# Reading a minibinder interface on a bacterial CRM domain protein

An arginine stands out on one helix of our target, a bacterial CRM domain-containing protein. It offers a binder a long side chain to lie against, a backbone to hydrogen-bond with, and a positive charge in a site that also holds several acidic residues.

Target sequence: MSTDPKHSAGLKGFQRTWLRGRAHPLKQVVQVGQGGVTDQVIEAVNAALLAHELIKVRLMRPDDKRGTANAVALRAGAELCGLVGHTAILYRAHPEKPKIVLPQKKEDATPD

Starting minibinder, 64 residues: DEELEELLQIIKELGRAVNRIKYRAKKNGLDTEEIRRILNAINRRLTEIYERLERILEERKKAQ

Here is the predicted structure of the unmutated complex.
Amino acid sequence: MSTDPKHSAGLKGFQRTWLRGRAHPLKQVVQVGQGGVTDQVIEAVNAALLAHELIKVRLMRPDDKRGTANAVALRAGAELCGLVGHTAILYRAHPEKPKIVLPQKKEDATPD
Amino acid sequence: DEELEELLQIIKELGRAVNRIKYRAKKNGLDTEEIRRILNAINRRLTEIYERLERILEERKKAQ
């Protein structure tokens, strides 16, 4: 039996790419400083995700940026859409009033 | 190794569940400092477990 559920959580590849493109003009709204992934950082990330659903998080520790990005995503229950330089792109739909409508098919993700 | 990948997914699902509980607690006025600390501690431990299992999976793939 496959370990990869057919309709479970997670973003499809074209959805990650679409979200990364949508994130391009966004400002970084949370920073992970020298203290690392603290509870205070996670509370800030959570508030930003509830407000915006798609955010950029700046990582100040380059030697551990992949691990840090994964930890933030896991603790916030968010999807890691990409890691560009020292910026992690996180997505989490609002639990009651989602604002971002994800493309359902690859053709829906491109403009005419 | 398939079993390890399944455990990693289960930990992610638990982390999402904890975050939903945090949201509902805040929404319902039950977001006390004690409850926040407990839920944050659970998420930190889930993340630690995830990271350890991911390292084990990577080490086993290299040994193959």
């Amino acid at each position: 039996m496959s370990t990869d559920p057919k309709h479970s959580a997670g973003l499809k590849g074209f959805q990650r790419t679409w979200l990364r493109g949508r994130a391009h003009p966004l400002k970084q709204v949370v920073q992970v400083g020298q203290g690392g992934v603290t509870d205070q950082v996670i509370e800030a990330v959570n508030a930003a995700l509830l407000a915006h659903e798609l955010i950029k998080v700046r990582l100040m520790r380059p030697d551990d940026k992949r691990g840090t990005a994964n930890a933030v995503a896991l603790r916030a229950g968010a999807e890691l859409c990409g890691l560009v330089g020292h910026t992690a792109i996180l997505y989490r739909a609002h639990p009651e009033k989602p604002k971002i409508v994800l493309p359902q098919k690859k053709e829906d993700a491109t403009p005419d | 190794d398939e079993e390890l990948e399944e455990l990693l997914q289960i930990i992610k699902e638990l982390g999402r569940a904890v975050n939903r509980i945090k949201y509902r607690a805040k929404k319902n006025g039950l977001d006390t400092e004690e409850i926040r600390r407990i839920l944050n501690a659970i998420n930190r431990r889930l993340t630690e477990i995830y990271e350890r299992l991911e390292r084990i999976l990577e080490e086993r793939k290299k040994a193959q």

All structures and binding changes described here are computational predictions, not experimental observations.

That arginine is the target's R75. The starting binder reaches its backbone from both helices, using N19 on helix 1 and N43 on helix 2. Around them, binder residues K22, K27 and R44 form salt bridges with the target's E43, E96 and D39, respectively. Each step applies script-chosen mutations to the template, meaning the best binder so far.

## Step 1: N19Q/R24K

Q: What do the conservative helix 1 mutations N19Q/R24K do?

A: Predicted binding is stronger, and this becomes the template. Like the asparagine, Q19 hydrogen-bonds to the target's R75 backbone and rests against its A76. Position 24 has no lasting target contact before or after. Binder N43 gains another hydrogen bond to R75, which may help, though neither mutation can be credited alone.

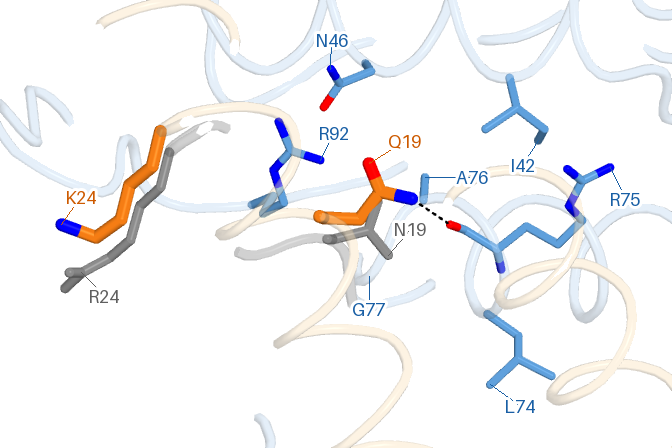
N19Q/R24K with target R75 and A76, showing old side chains in gray, new ones in orange and target residues in blue. Dashes in these pictures mark polar contacts in a single prediction; only those that persist from model to model count as bonds in the text.

## Step 2: Y23R/N43D

Q: What if Y23R/N43D adds a charge to each helix?

A: The variant ranks far lower, and the model cannot place it reliably. In the template, Y23 lies against the target's L50, H94, P95 and E96. Arginine may suit that patch poorly, while aspartate at 43 lacks the amide that donates a hydrogen bond to the target's R75 backbone.

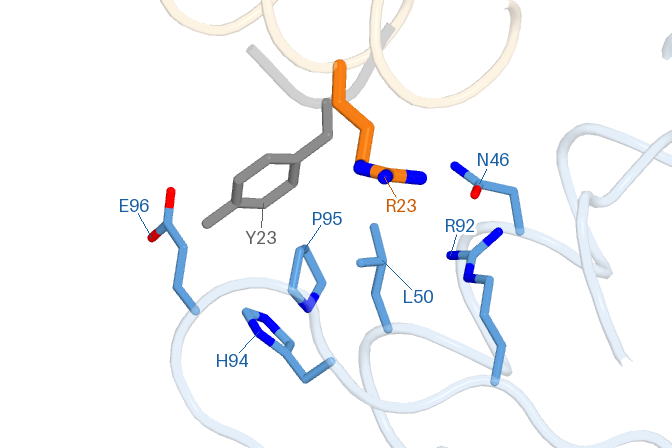
Y23R with target L50, H94, P95 and E96.

## Step 3: Q19W/Y23K

Q: How does Q19W/Y23K, which adds one aromatic residue and removes another, fare?

A: By the model, it is much less likely to bind. No dependable structure emerges, so the cause is uncertain. Tryptophan may crowd the target's R75 and A76, and lysine cannot supply the flat surface of tyrosine.

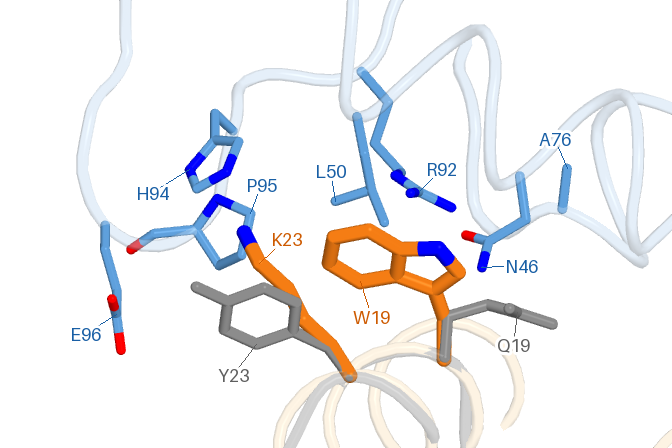
Q19W/Y23K laid onto the template's pose, with target L50, A76, H94 and E96.

## Step 4: Q19R/R44Y

Q: What happens when Q19R/R44Y adds an arginine to helix 1 and takes one from helix 2?

A: Predicted binding is far weaker, with no clear docking position. Tyrosine cannot reproduce the salt bridge from binder R44 to target D39, and the new arginine might be repelled by the target's R92.

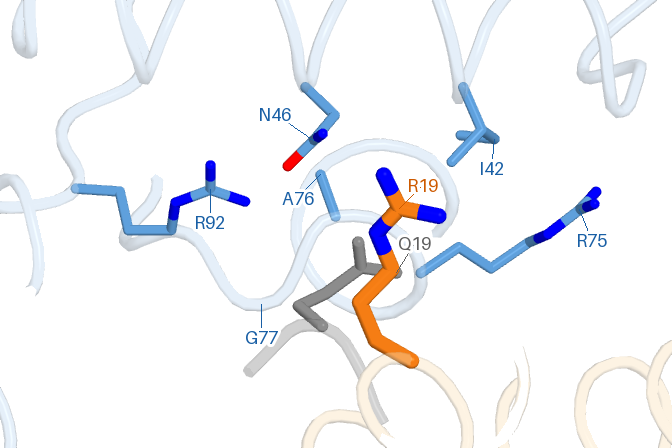
Q19R with target N46, R75, A76 and R92.

## Step 5: K22G/N40K

Q: K22G/N40K moves a lysine between the helices. What follows?

A: This is expected to be a much weaker binder, and its placement is unresolved. Glycine removes the side chain that pairs with target E43 and tends to destabilize helices. Lysine also replaces a compact residue beside target D39, so either mutation could be responsible.

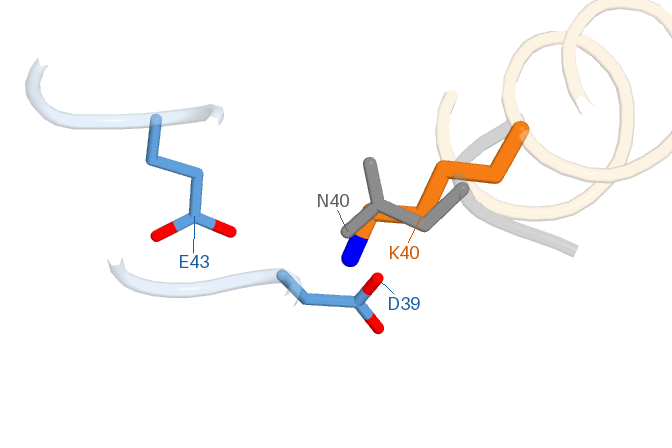
N40K with target D39 and E43.

## Step 6: K22Y/R44W

Q: What comes of exchanging positive charges for rings with K22Y/R44W?

A: The design ranks far below the template, and the model offers no trustworthy complex. Neither ring can form the original salt bridges to the target's E43 and D39, which suggests that bulk is a poor substitute for charge along this acidic helix.

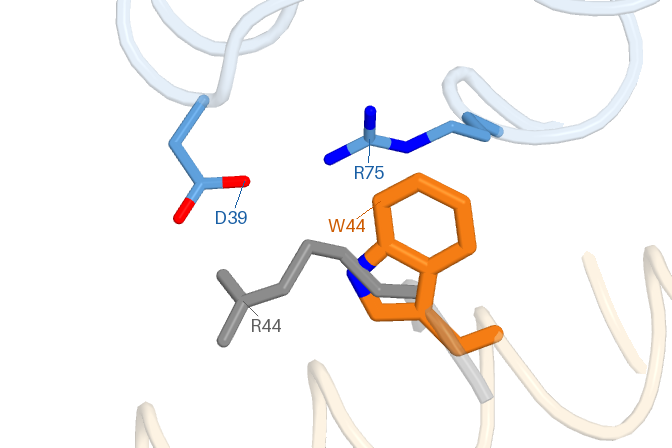
R44W with target D39 and R75.

## Step 7: Q19T/R44K

Q: How do the shorter side chains of Q19T/R44K compare?

A: Predicted binding is about the same, so the template stays. T19 leaves the target's R75 and A76 for its R92. K44 still touches target R75 but loses the D39 salt bridge, and binder N43 loses some of its contact with R75. In possible compensation, binder N40 hydrogen-bonds to target E43 and binder T47 meets target A71.

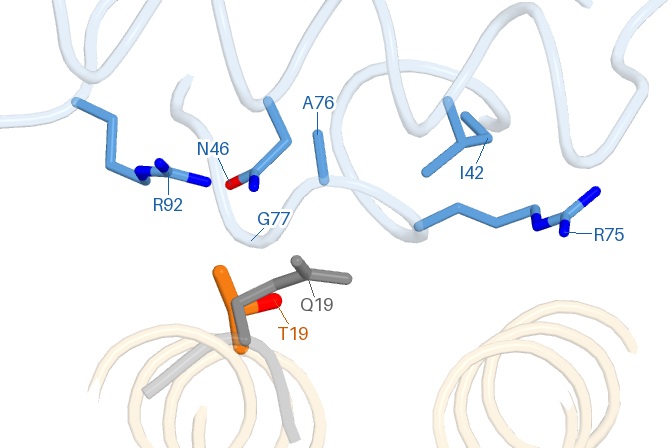
Q19T with target R75, A76 and R92.

## Step 8: Q9E/N43L

Q: What is the effect of Q9E/N43L, an acid on helix 1 and a leucine on helix 2?

A: The model finds it more likely to bind, and both mutations carry forward. L43 trades hydrogen bonds with target R75 for nonpolar contact, which an arginine's long stem can provide. E9 loses a faint contact with target A9. Elsewhere, binder I11 meets target L74, while binder R16 gains a salt bridge to target E79 and a hydrogen bond to the target's S8 backbone. The benefit may therefore be partly indirect.

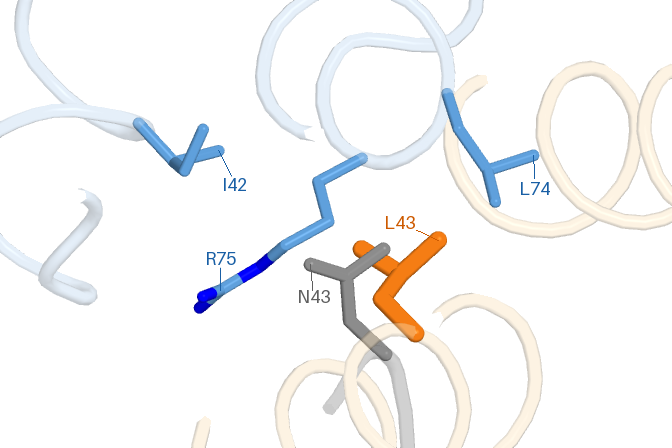
N43L with target I42, L74 and R75.

## Step 9: L14I/N40L

Q: Where does L14I/N40L, with another leucine on helix 2, land?

A: It ranks far lower. Position 14 stays off the interface, and L40 touches target D39 as the asparagine does. Binder R16 loses its hydrogen bond to target S8, but the contacts hardly explain so large a drop. A greasy side chain beside a carboxylate may be costly.

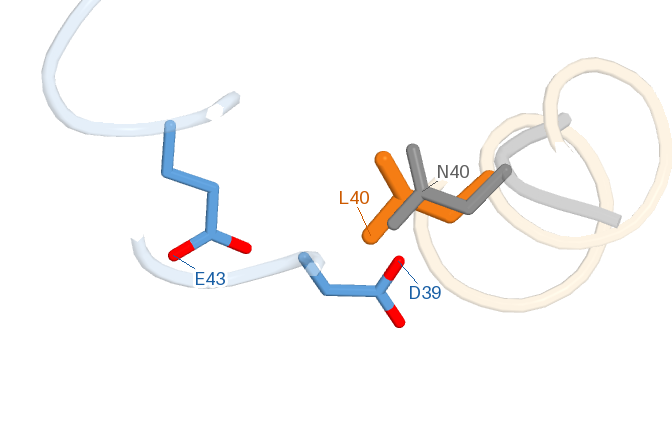
N40L with target D39 and E43.

## Step 10: G15Y/R44Y

Q: What does G15Y/R44Y do by placing a tyrosine on each helix?

A: Binding becomes much less likely by the model, which settles on no reliable arrangement. Binder G15 only grazes the target's L74 and G77, and a ring may not fit that gap. However, R44Y also appears in step 4 and could account for the loss itself.

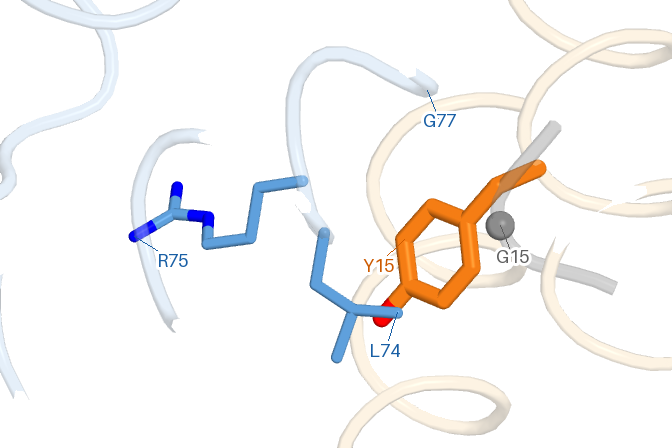
G15Y with target L74, R75 and G77.

## Step 11: R16K/Y23F

Q: How does the binder respond to the like-for-like swaps R16K/Y23F?

A: It ranks about level, and the template is kept. K16 preserves the salt bridge to target E79, though not the hydrogen bond to S8. F23 covers the target's L50, H94, P95 and E96 without tyrosine's hydrogen bond to E96. The ring seems to matter more than its hydroxyl.

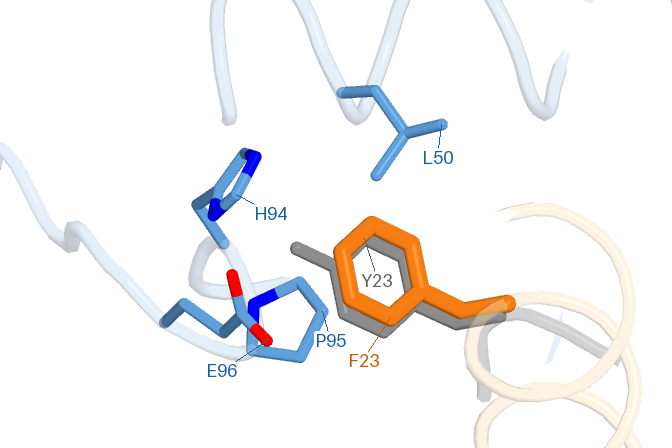
Y23F with target L50, H94, P95 and E96.

## Step 12: G15I/E51Q

Q: What about G15I/E51Q, adding a branched side chain to helix 1 and neutralizing an acid on helix 2?

A: This is expected to be a stronger binder and becomes the template. I15 rests against the target's L74 and R75, while Q51 only skims its A71 and L74. Binder Q19 gains a hydrogen bond to target N46, and binder K24 a salt bridge to target E96. In exchange, the binder's I11, R16 and L43 lose their contacts with target L74, S8 and R75, respectively. Filling the space beside glycine is a plausible benefit, although E51Q may contribute.

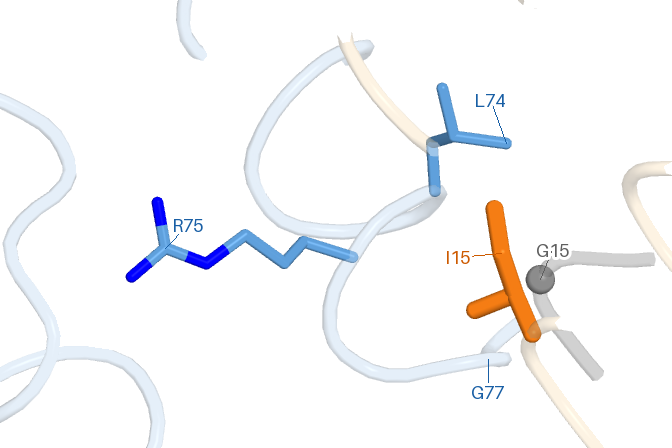
G15I with target L74, R75 and G77.

## Step 13: Y23E/R44Y

Q: How does Y23E/R44Y, which shifts the binder toward negative charge, perform?

A: Predicted binding is much weaker. E23 still touches target L50 but loses the loop from H94 to E96, perhaps repelled by that glutamate. Y44 makes no lasting contact, giving up the target's D39 and R75.

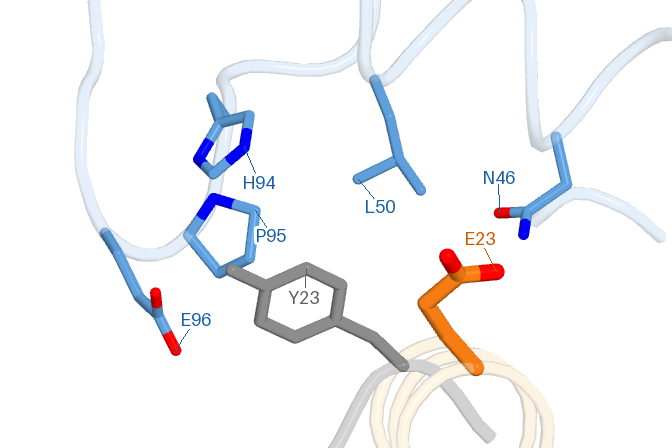
Y23E with target L50, H94, P95 and E96.

## Step 14: K22H/N40R

Q: What results when K22H/N40R relocates a positive charge to helix 2?

A: The variant falls far down the ranking. R40 takes over the salt bridge to target E43, while H22 merely brushes target N46. Binder I15 and R44 lose their packing against target R75, and binder T47 shifts there from target L74. Reaching E43 from a different position does not appear to be equivalent.

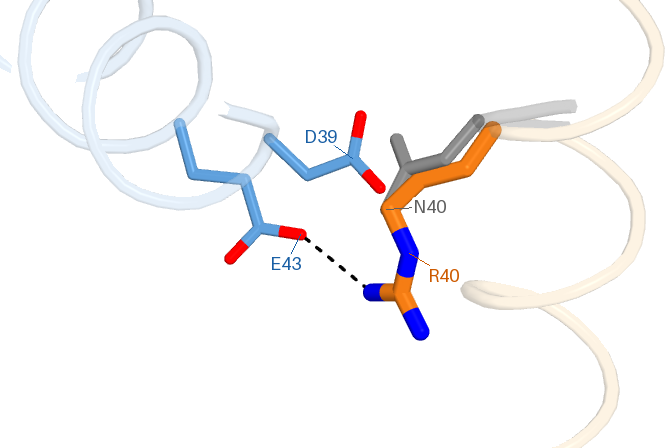
N40R with target D39 and E43.

## Step 15: E13A/Q19R

Q: What if E13A/Q19R makes helix 1 more positive?

A: It is less likely to bind, by the model. A13 loses the hydrogen bond and packing with target H7. R19 gains a salt bridge to target E43, but gives up the R75 backbone bond and sits near the target's positive R92. Binder K24 also loses target E96. Together, these costs seem to outweigh the new bridge.

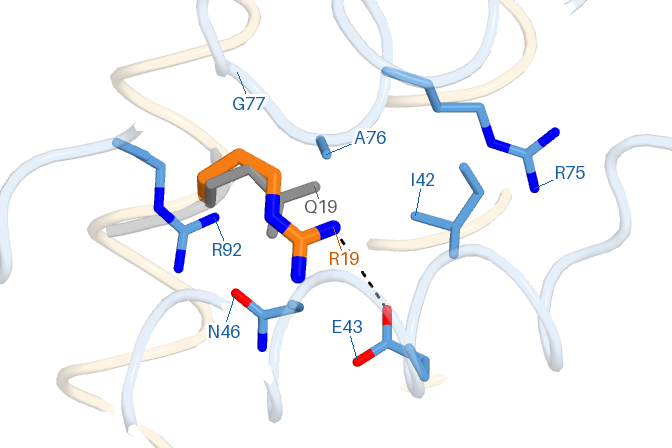
Q19R with target E43, N46, R75 and R92.

## Step 16: R16K/K22E

Q: R16K/K22E keeps one charge and reverses another. How does it rank?

A: Far lower than the template. K16 holds the salt bridge to target E79 and adds a hydrogen bond to the target's S8 backbone. E22 hydrogen-bonds to target N46 but cannot pair with its E43. Since R16K is part of a neutral result in step 11, the charge reversal is the likelier cause.

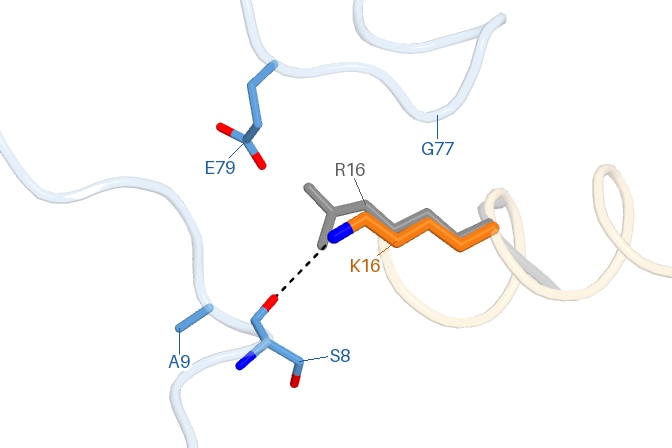
R16K with target S8, G77 and E79.

## Step 17: K22Q/N40L

Q: What do the uncharged replacements K22Q/N40L bring?

A: A much weaker binder is expected. Q22 loses the salt bridge to target E43 and scarcely reaches target N46, which also loses its hydrogen bond with binder Q19. L40 lies against the target's D39 and E43, probably leaving those acids short of polar partners.

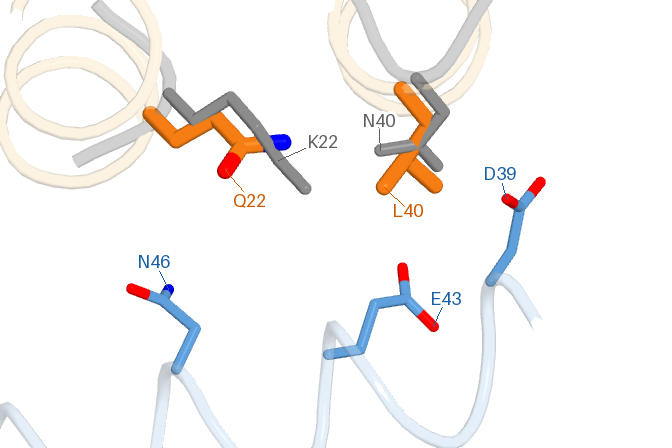
K22Q/N40L with target D39, E43 and N46.

## Step 18: E13N/N40K

Q: How does E13N/N40K, removing an acid and adding a base, turn out?

A: Predicted binding weakens sharply. K40 forms a salt bridge with target D39, as does binder K12 with target E79. However, N13 loses target H7, binder Q19 loses its bond to target N46, and binder R44 no longer lies against target R75. New charge pairs apparently do not repay the disruption.

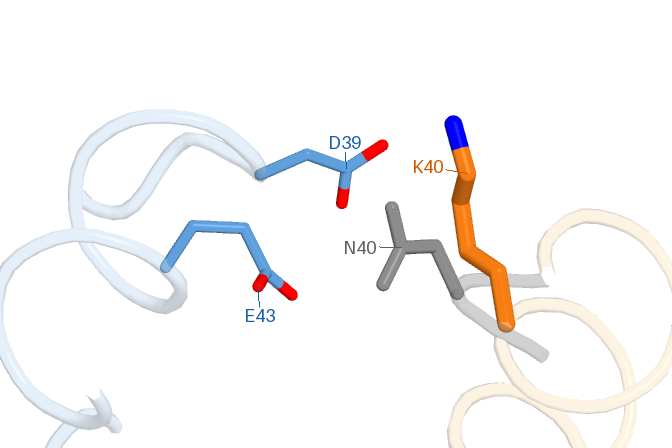
N40K with target D39 and E43.

## The resulting design

The best design is the template from step 12, carrying Q9E/G15I/N19Q/R24K/N43L/E51Q. It ranks far higher than the start, and its interface is predicted with confidence.

Final sequence: DEELEELLEIIKELIRAVQRIKYKAKKNGLDTEEIRRILNAILRRLTEIYQRLERILEERKKAQ

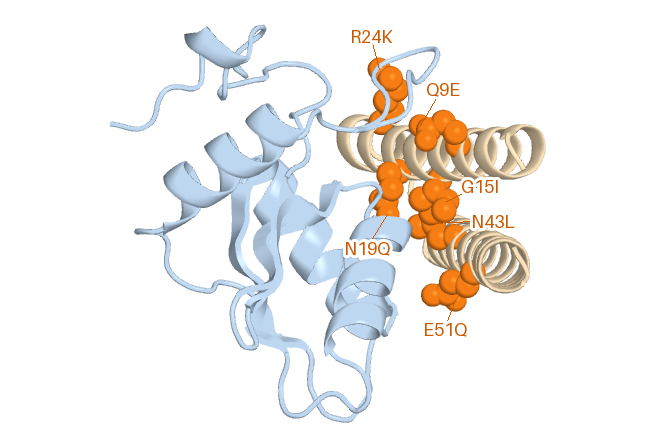
The final complex, with the target in pale blue, the binder in pale orange and side chains that differ from the start as orange spheres.

## What this target wants from a binder

Because the mutations come in pairs, preferences at single positions are inferences. At the center, the predictions favor aliphatic side chains at binder positions 15 and 43, with I15 covering the target's L74 and R75. Glutamine at 19 links the target's N46 and R75 backbone. Threonine appears tolerable there, whereas every variant with arginine or tryptophan ranks lower.

At binder position 23, the predictions favor tyrosine or phenylalanine against the target's L50 and its H94 to E96 loop. They also favor positive side chains at 16, 22 and 44, near the target's E79, E43 and D39. In the final model, binder K24 and K27 pair with target E96, and binder E13 hydrogen-bonds to target H7.

The changes to avoid, by the model, are replacing K22, putting a charge at 23, placing a ring at 44, and swapping the small, polar N40 for leucine, lysine or arginine. Every variant containing one of these ranks far lower, even when it gains a salt bridge.